Target: MSKKLFSNAEIQKLKQNPNVRNVSPRTSTYSNAFRHIFVARYLAGELPRAIFEAHHFDVTILGIKRVEQCASRWKKAYEKTVL
Starting binder: DDDDDDDDGLDDDDDDDFDPEETAEFFRMILEMIRKFQKTNPEPSKETRKAFLKELEEAARKWDNQ

Structure prediction before any mutation:
Amino acid sequence: MSKKLFSNAEIQKLKQNPNVRNVSPRTSTYSNAFRHIFVARYLAGELPRAIFEAHHFDVTILGIKRVEQCASRWKKAYEKTVL
Amino acid sequence: DDDDDDDDGLDDDDDDDFDPEETAEFFRMILEMIRKFQKTNPEPSKETRKAFLKELEEAARKWDNQ
């Protein structure tokens, strides 16, 4: 029960973001375009939090752990695809 | 059951994967831009880095807007 879940209000707020493809209490998924731009900026040295904030996300809703996990997963997926 | 430093393990079939053809071309372009920038700007100022990030984002947007 101490796992951080999105509240109903947080889900509605995330859904307003055009970069969000789907959101549920446990998960959030993002558009293909956003993930590409994210990895590009991350590889250029920008912090995951800064990239999410630049795309109008409220990192206090997502949480820094989820933001960093996205960065790790998407970079890994990129490496799997191109390396 | 509360130590999920990782995901709950149910969402790995999601959107994490990239399309191989689209992604390979896109990131080749991005990596070339980054490599060129780092070569000419080994210690960039804050303004130079911001300008480069803006250029990167514009390139990514154009790619997306095909």

The target is a helix-turn-helix (HTH) domain-containing protein from Bacillales, a family of folds best known for binding DNA. The binder is a 66-residue miniprotein. Every structure and every verdict on binding here was computed from a modelled interface, not measured at the bench.

The target site mixes a greasy helical surface, including Ile37, Val39, Ala40, Leu43 and Val82, with basic residues such as Lys3, Arg21, Arg35, Arg41 and Arg73. The starting binder met it with a long acidic loop and two helices. Loop residue Asp15 paired with target Arg21, and Asp8 with target Lys3. On helix 1, Phe27 and Ile34 covered nonpolar surface; on helix 2, Glu57 formed a salt bridge with target Arg41. This was the first baseline.

### Design 1: positions 2, 5 and 18

When aspartate 2 to proline, aspartate 5 to leucine and phenylalanine 18 to leucine were applied together, binding was predicted to persist at about the same strength. The baseline stayed. Loop residues 2 and 5 had no steady target contact before or after. Phe18 had packed against target Arg35, His36, Trp74, Ala77, Tyr78 and Thr81, while the smaller Leu18 only grazed Asn32, Arg35 and His36. New hydrogen bonds from binder Arg49 and Asp64 may have made up for that loss.

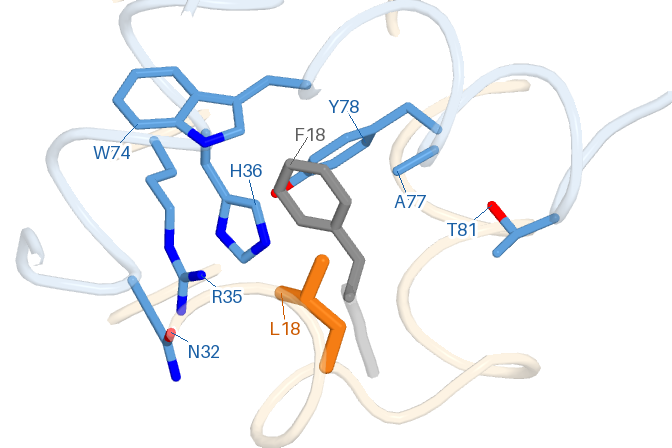
Phenylalanine 18 to leucine, with the old side chain gray, the new one orange and target residues including Arg35, His36, Trp74 and Tyr78 blue. Only one of the repeated predictions is pictured each time, with dashes for its possible hydrogen bonds; the description keeps to bonds found in a majority of the models.

### Design 2: positions 18, 27 and 64

My annotation for phenylalanine 18 to leucine, phenylalanine 27 to tyrosine and aspartate 64 to phenylalanine: strongly affinity-enhancing, by prediction. All three went into the new baseline. On helix 1, Tyr27 kept Phe27's packing on target His36, Val39 and Tyr78, added Leu43 and Val82, and hydrogen-bonded to His36. On helix 2, Asp64 had packed on target Ala33; Phe64 covered Ala33 and His36. Leu18 had no steady contact. Trading a charge for a nonpolar side chain at 64 may have suited this surface, but the three effects can't be separated.

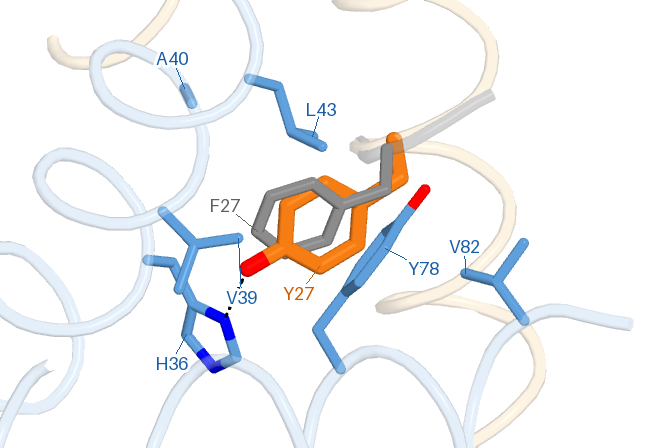
Phenylalanine 27 to tyrosine, near target His36, Val39, Leu43, Tyr78 and Val82.

### Design 3: positions 7, 31 and 52

I'd call aspartate 7 to glutamate, leucine 31 to phenylalanine and phenylalanine 52 to leucine, taken together, a clear loser for binding the target, as modelled. The baseline was kept. Phe31, on helix 1, actually packed more broadly than Leu31, reaching target Ala40, Leu43 and Tyr78. Residues 7 and 52 lost the light contacts they had with Gln69 and Ala44. Elsewhere, Glu57 lost its salt bridge with target Arg41, and losing that charge pairing may have outweighed the extra packing.

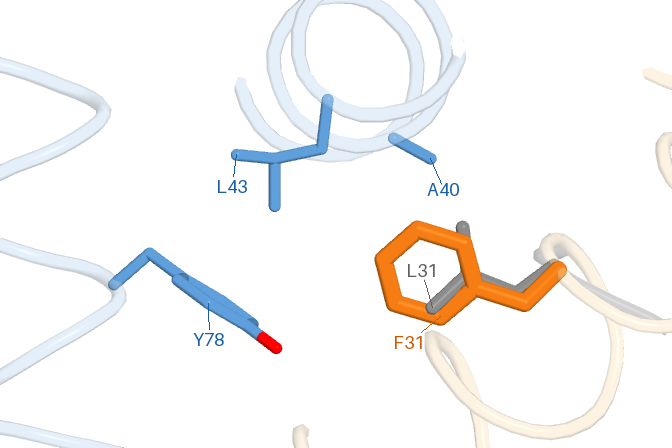
Leucine 31 to phenylalanine, near target Ala40, Leu43 and Tyr78, with the old binder laid onto the new pose.

### Design 4: positions 8, 26, 52 and 56

After aspartate 8 to asparagine, phenylalanine 26 to leucine, phenylalanine 52 to alanine and leucine 56 to arginine, the predicted affinity was far lower. None was carried forward. In the baseline, loop residue Asp8 formed a salt bridge with target Lys3, Phe26 packed on His36, and Phe52 and Leu56 lightly touched the surface around Ala44. The model could not settle on a reliable pose for the variant, so its new contacts can't be read. One likely factor is that asparagine, being neutral, cannot replace Asp8's salt bridge.

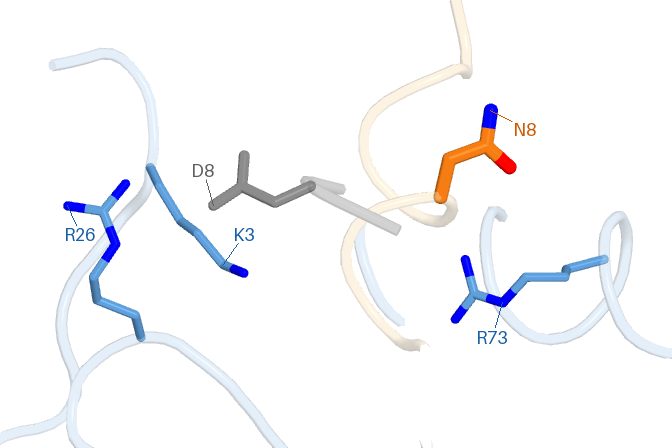
Aspartate 8 to asparagine, near target Lys3, Arg26 and Arg73, with the variant laid onto the earlier design's pose.

### Design 5: positions 6, 8 and 57

In the event of aspartate 6 to glutamate, aspartate 8 to asparagine and glutamate 57 to arginine, affinity for the target would probably drop sharply. The baseline was unchanged. On helix 2, Glu57 packed on target Ile37 and His55, hydrogen-bonded to His55 and formed a salt bridge with Arg41. Asp8 again gave up its charge, while Asp6 had only brushed Lys3. No trustworthy docked arrangement emerged. Arginine at 57 would put like charges together near Arg41, a plausible contributor.

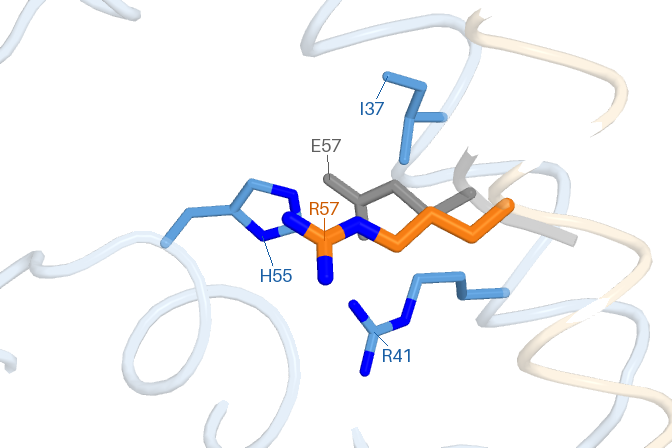
Glutamate 57 to arginine, near target Ile37, Arg41 and His55.

### Design 6: position 3

As for aspartate 3 to asparagine, the binder was predicted to end up binding about as well as before, and the baseline stood. This loop residue had no steady target contact in either form, which probably explains the small effect. Binder Leu10 gained some packing on target Cys70.

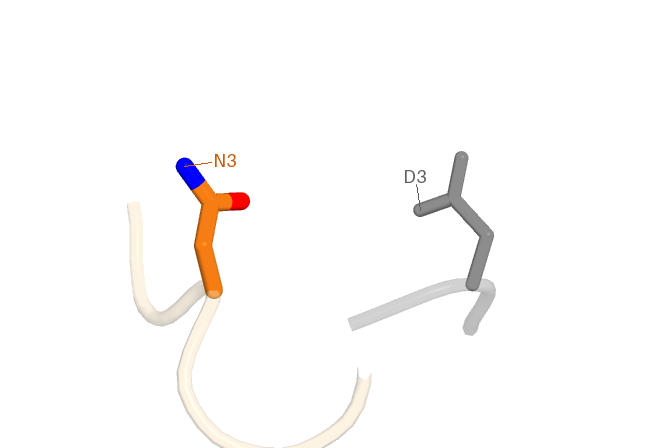
Aspartate 3 to asparagine, with the old binder laid onto the new pose and no target residue close enough to be drawn.

### Design 7: positions 4, 12, 16 and 57

When aspartate 4 to glutamate, aspartate 12 to tyrosine, aspartate 16 to threonine and glutamate 57 to tryptophan were applied, binding was predicted to weaken greatly. The baseline held. Asp4 had touched nothing steadily and Asp12 made only light contacts, but Asp16 hydrogen-bonded to target Asn32 and His36. The variant's placement was too uncertain to interpret. Tryptophan is uncharged, so it could not keep Glu57's salt bridge with Arg41, which may be part of the cost.

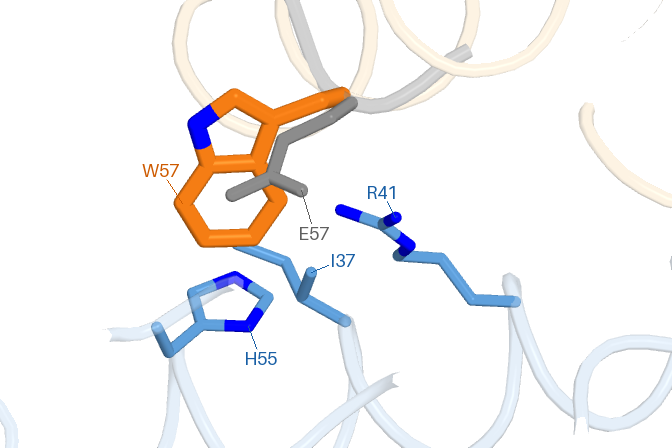
Glutamate 57 to tryptophan, near target Ile37, Arg41 and His55, with the variant laid onto the earlier design's pose.

### Design 8: positions 6, 27, 31 and 61

Annotation for aspartate 6 to asparagine, tyrosine 27 to methionine, leucine 31 to lysine and arginine 61 to glutamine: affinity-neutral, by prediction. The baseline remained. The binder shifted on the target. Met27 lost Tyr27's hydrogen bond to His36 but still packed on Val39, Leu43, Tyr78 and Val82. Lys31 formed a salt bridge with target Glu79, and Gln61 packed on Ile37 as Arg61 had. Asp6's light touch on Lys3 disappeared. The new charge pairing may have balanced the lost polar contact.

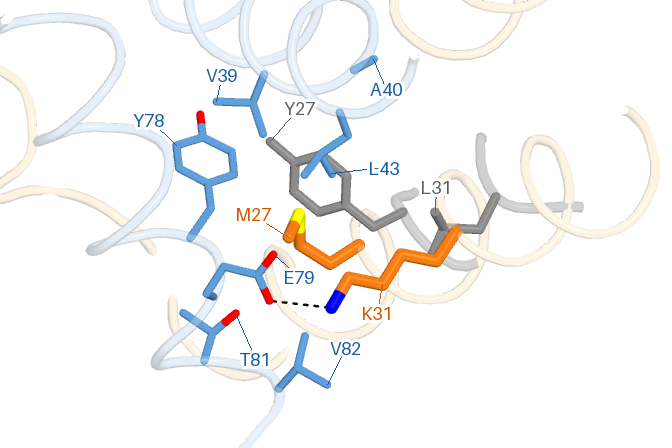
Tyrosine 27 to methionine and leucine 31 to lysine, near target Val39, Leu43, Tyr78 and Glu79.

### Design 9: position 52

I'd call phenylalanine 52 to isoleucine a heavy loser for binding the target, on the model's account. It was not kept. Phe52, on helix 2, had only lightly touched target Ala44, and the variant gave no dependable pose. So slight a contact doesn't explain so large a drop.

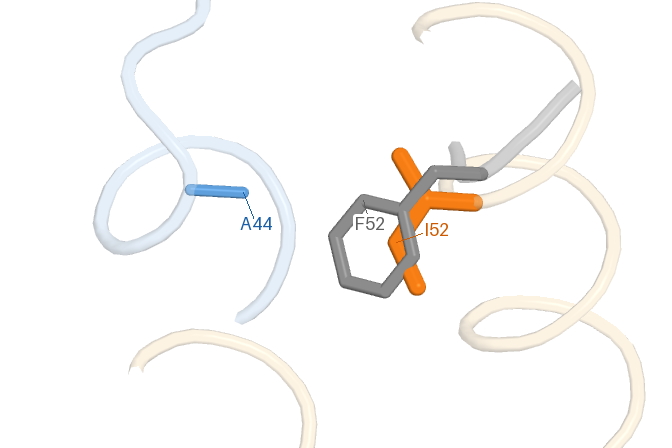
Phenylalanine 52 to isoleucine, near target Ala44, with the variant laid onto the earlier design's pose.

### Design 10: positions 5, 6 and 61

After aspartate 5 to glutamate, aspartate 6 to proline and arginine 61 to tyrosine, the predicted affinity was lower, so the baseline stayed put. Asp5's hydrogen bond to target Gln69 vanished, as did Asp6's light contact with Lys3. On helix 2, Tyr61 touched Ile37 more weakly than Arg61 had. Losing polar contacts in the loop may have contributed.

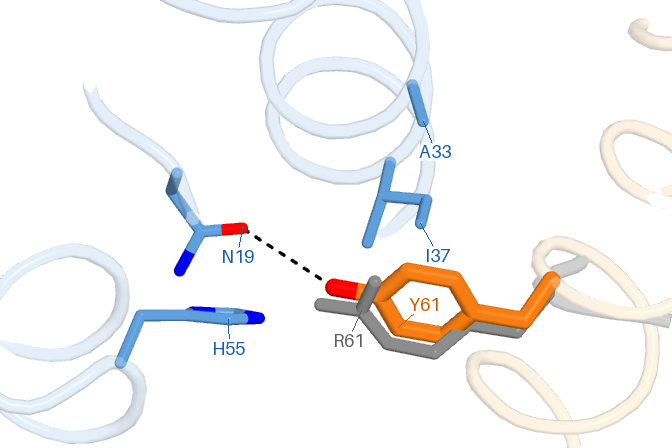
Arginine 61 to tyrosine, near target Asn19, Ala33, Ile37 and His55.

### Design 11: positions 15, 16, 27 and 57

In the event of aspartate 15 to leucine, aspartate 16 to glutamate, tyrosine 27 to glutamate and glutamate 57 to aspartate, affinity would probably decrease by a large margin. The baseline was retained. Tyr27 had sat among target Val39, Leu43 and Val82 while hydrogen-bonding to His36. The modelled complex lost its confident arrangement. A negative charge at 27 is a poor match for those nonpolar neighbors, though three other positions changed too, including Glu57, with its salt bridge to Arg41.

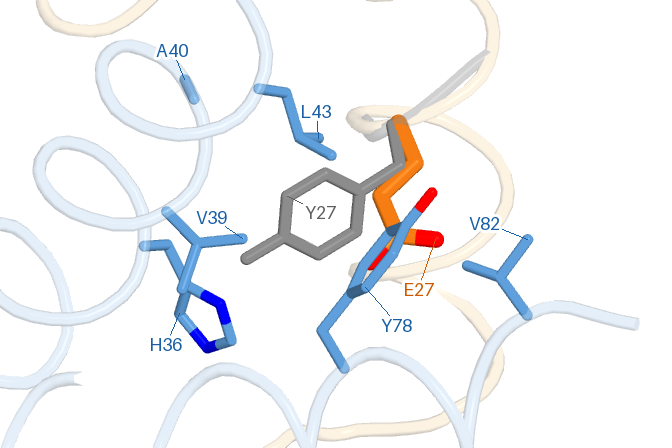
Tyrosine 27 to glutamate, near target His36, Val39, Leu43, Tyr78 and Val82, with the variant laid onto the earlier design's pose.

### Design 12: positions 6, 7, 34 and 56

As for aspartate 6 to glutamate, aspartate 7 to histidine, isoleucine 34 to threonine and leucine 56 to phenylalanine, the binder was predicted to end up binding much worse. The baseline did not change. Ile34, on helix 1, had packed on target Leu43 and Ala44; the other three made only light contacts. The variant's pose could not be trusted. Threonine is smaller and more polar than isoleucine, so weaker nonpolar packing at 34 is one possible reason.

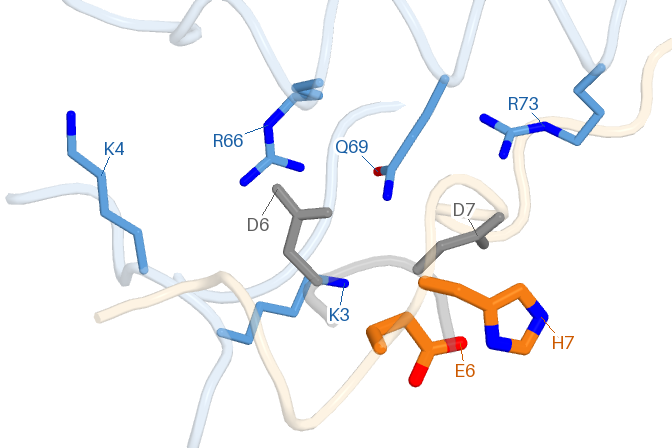
Aspartate 6 to glutamate and aspartate 7 to histidine, near target Lys3, Arg66, Gln69 and Arg73, with the variant laid onto the earlier design's pose.

### Design 13: positions 52, 53 and 64

When phenylalanine 52 to tyrosine, leucine 53 to isoleucine and phenylalanine 64 to alanine were applied, binding was predicted to persist, about unchanged. The baseline stayed. Ala64 still packed on target Ala33 and His36, and Ile53 reached Arg41 as well as Glu46. Tyr52 had no steady contact. Tyr27 and Asp16 lost their hydrogen bonds to His36, while Asp17 gained salt bridges with Arg21 and Arg35, which may have offset them.

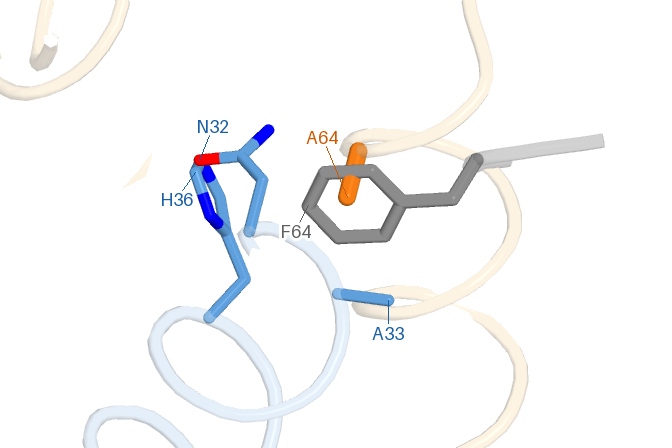
Phenylalanine 64 to alanine, near target Asn32, Ala33 and His36.

### Design 14: positions 2, 3, 16 and 53

Annotation for aspartate 2 to proline, aspartate 3 to asparagine, aspartate 16 to arginine and leucine 53 to tyrosine: affinity-enhancing, by prediction. All four joined the baseline. Residues 2 and 3 still had no steady contact. Arg16 gave up Asp16's hydrogen bonds to target Asn32 and His36, barely meeting Asn32. On helix 2, Tyr53 packed on Ala44 as well as Glu46, where Leu53 had met only Glu46. The larger aromatic side chain may have helped, but the binder also shifted and no single replacement can be credited.

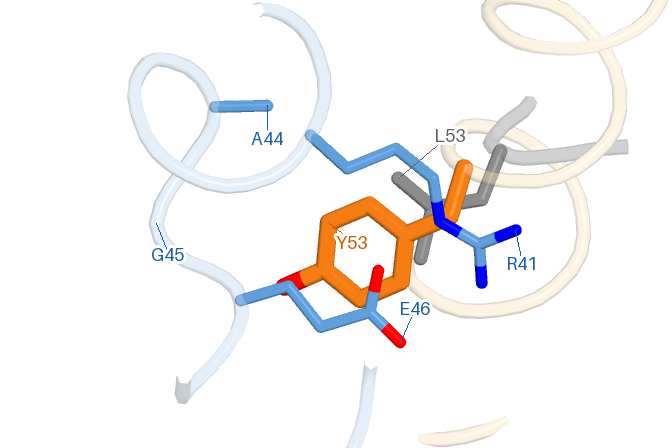
Leucine 53 to tyrosine, near target Arg41, Ala44, Gly45 and Glu46.

### Design 15: position 15

I'd call aspartate 15 to tryptophan a loser for binding the target, at least as predicted. The baseline was kept. Asp15 had formed a salt bridge with target Arg21 and hydrogen bonds with Asn32. Trp15 packed widely instead, on Arg35, His36, Val39, Trp74, Ala77 and Tyr78, and hydrogen-bonded to Thr81 as the binder shifted. The extra packing apparently didn't repay the lost charge pairing.

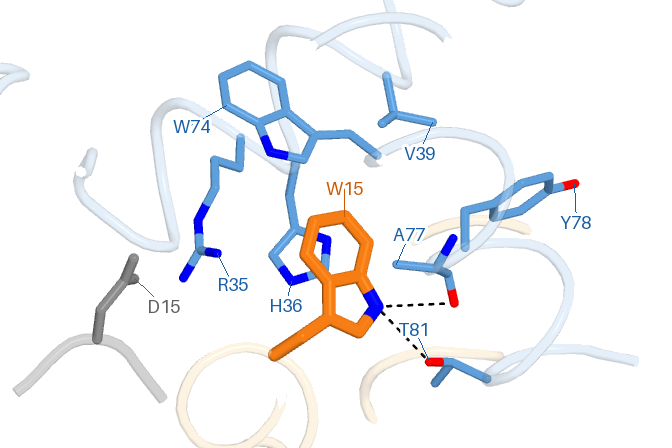
Aspartate 15 to tryptophan, near target Arg35, His36, Trp74 and Tyr78, with the old binder laid onto the new pose.

### Design 16: position 24

After alanine 24 to arginine, the predicted affinity was higher, and the replacement entered the baseline. Ala24, on helix 1, had no steady target contact, whereas Arg24 packed on Val82. Its longer side chain probably accounts for that reach. In the loop, Asp6 also gained a salt bridge with target Lys3 and a side-chain hydrogen bond to the backbone of Ser28.

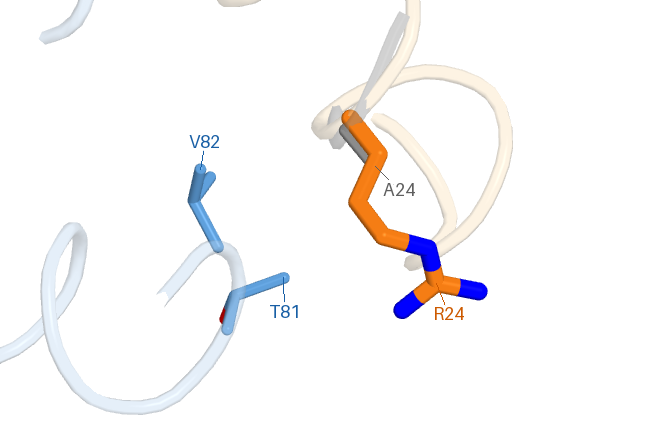
Alanine 24 to arginine, near target Thr81 and Val82.

### Design 17: position 61

In the event of arginine 61 to tyrosine, now on its own, affinity would probably decrease. The baseline stayed as it was. Both side chains packed on target Ile37. Asp5 gained a salt bridge with Arg73, while Asp7 lost packing on Thr29 and Phe52 on Ala44. These mixed changes don't clearly explain the drop.

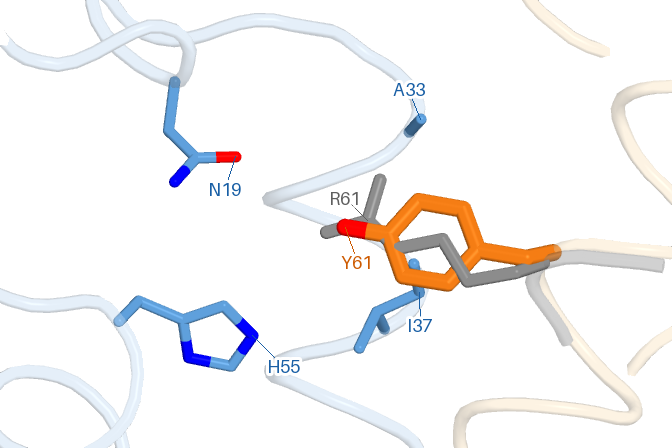
Arginine 61 to tyrosine, near target Asn19, Ala33, Ile37 and His55.

### Design 18: position 38

As for glutamine 38 to arginine, the binder was predicted to end up binding about as well as before, so the baseline stood. Gln38, at the end of helix 1, had no steady contact; Arg38's side chain hydrogen-bonded to the backbone of target Leu43. That single polar contact may simply add too little to matter.

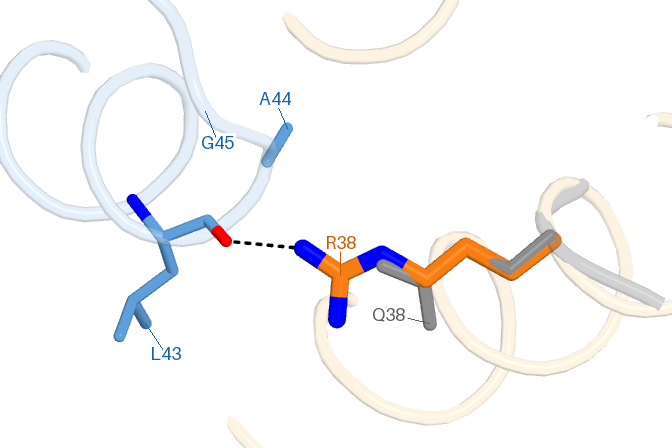
Glutamine 38 to arginine, near target Leu43, Ala44 and Gly45.

### What this target wants from a binder

The best design was the baseline that came out of design 16, predicted to bind far better than the starting binder.

Final binder: DPNDDDDDGLDDDDDRDLDPEETREFYRMILEMIRKFQKTNPEPSKETRKAFYKELEEAARKWFNQ

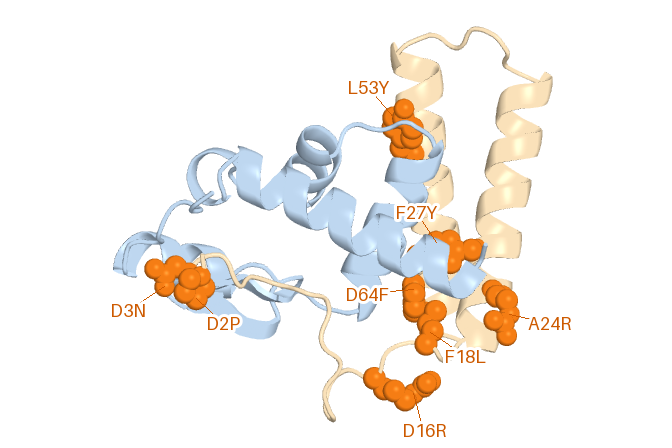
The whole final complex, target pale blue and binder pale orange, with side chains that differ from the start shown as orange spheres.

The predictions favor nonpolar packing on helix 1. Position 27 suits tyrosine, methionine was tolerated in company, and the set containing glutamate failed. Isoleucine 34 looks worth keeping, though threonine was tried only alongside other changes. Arginine at 24 has the clearest support, since it was tested alone.

On helix 2, keep glutamate at 57 to face target Arg41 and His55: every set that replaced it fared far worse, though never in isolation. Keep an aromatic residue at 52, where isoleucine alone was very costly and tyrosine was tolerated in a set. Position 53 accepts tyrosine, and 64 accepts phenylalanine or alanine. At 61, arginine is favored over tyrosine, while glutamine passed in a mixed set.

In the loop, keep aspartate at 15 to pair with target Arg21; wide aromatic packing was no substitute. Aspartate 8 also seems worth preserving, although its loss was always tested with other changes. Not every acid matters: asparagine at 3 was neutral alone, and arginine at 16 sat within an improved set. Above all, avoid trading away well-placed negative charges near the target's basic residues, or putting charge into its greasy helical surface.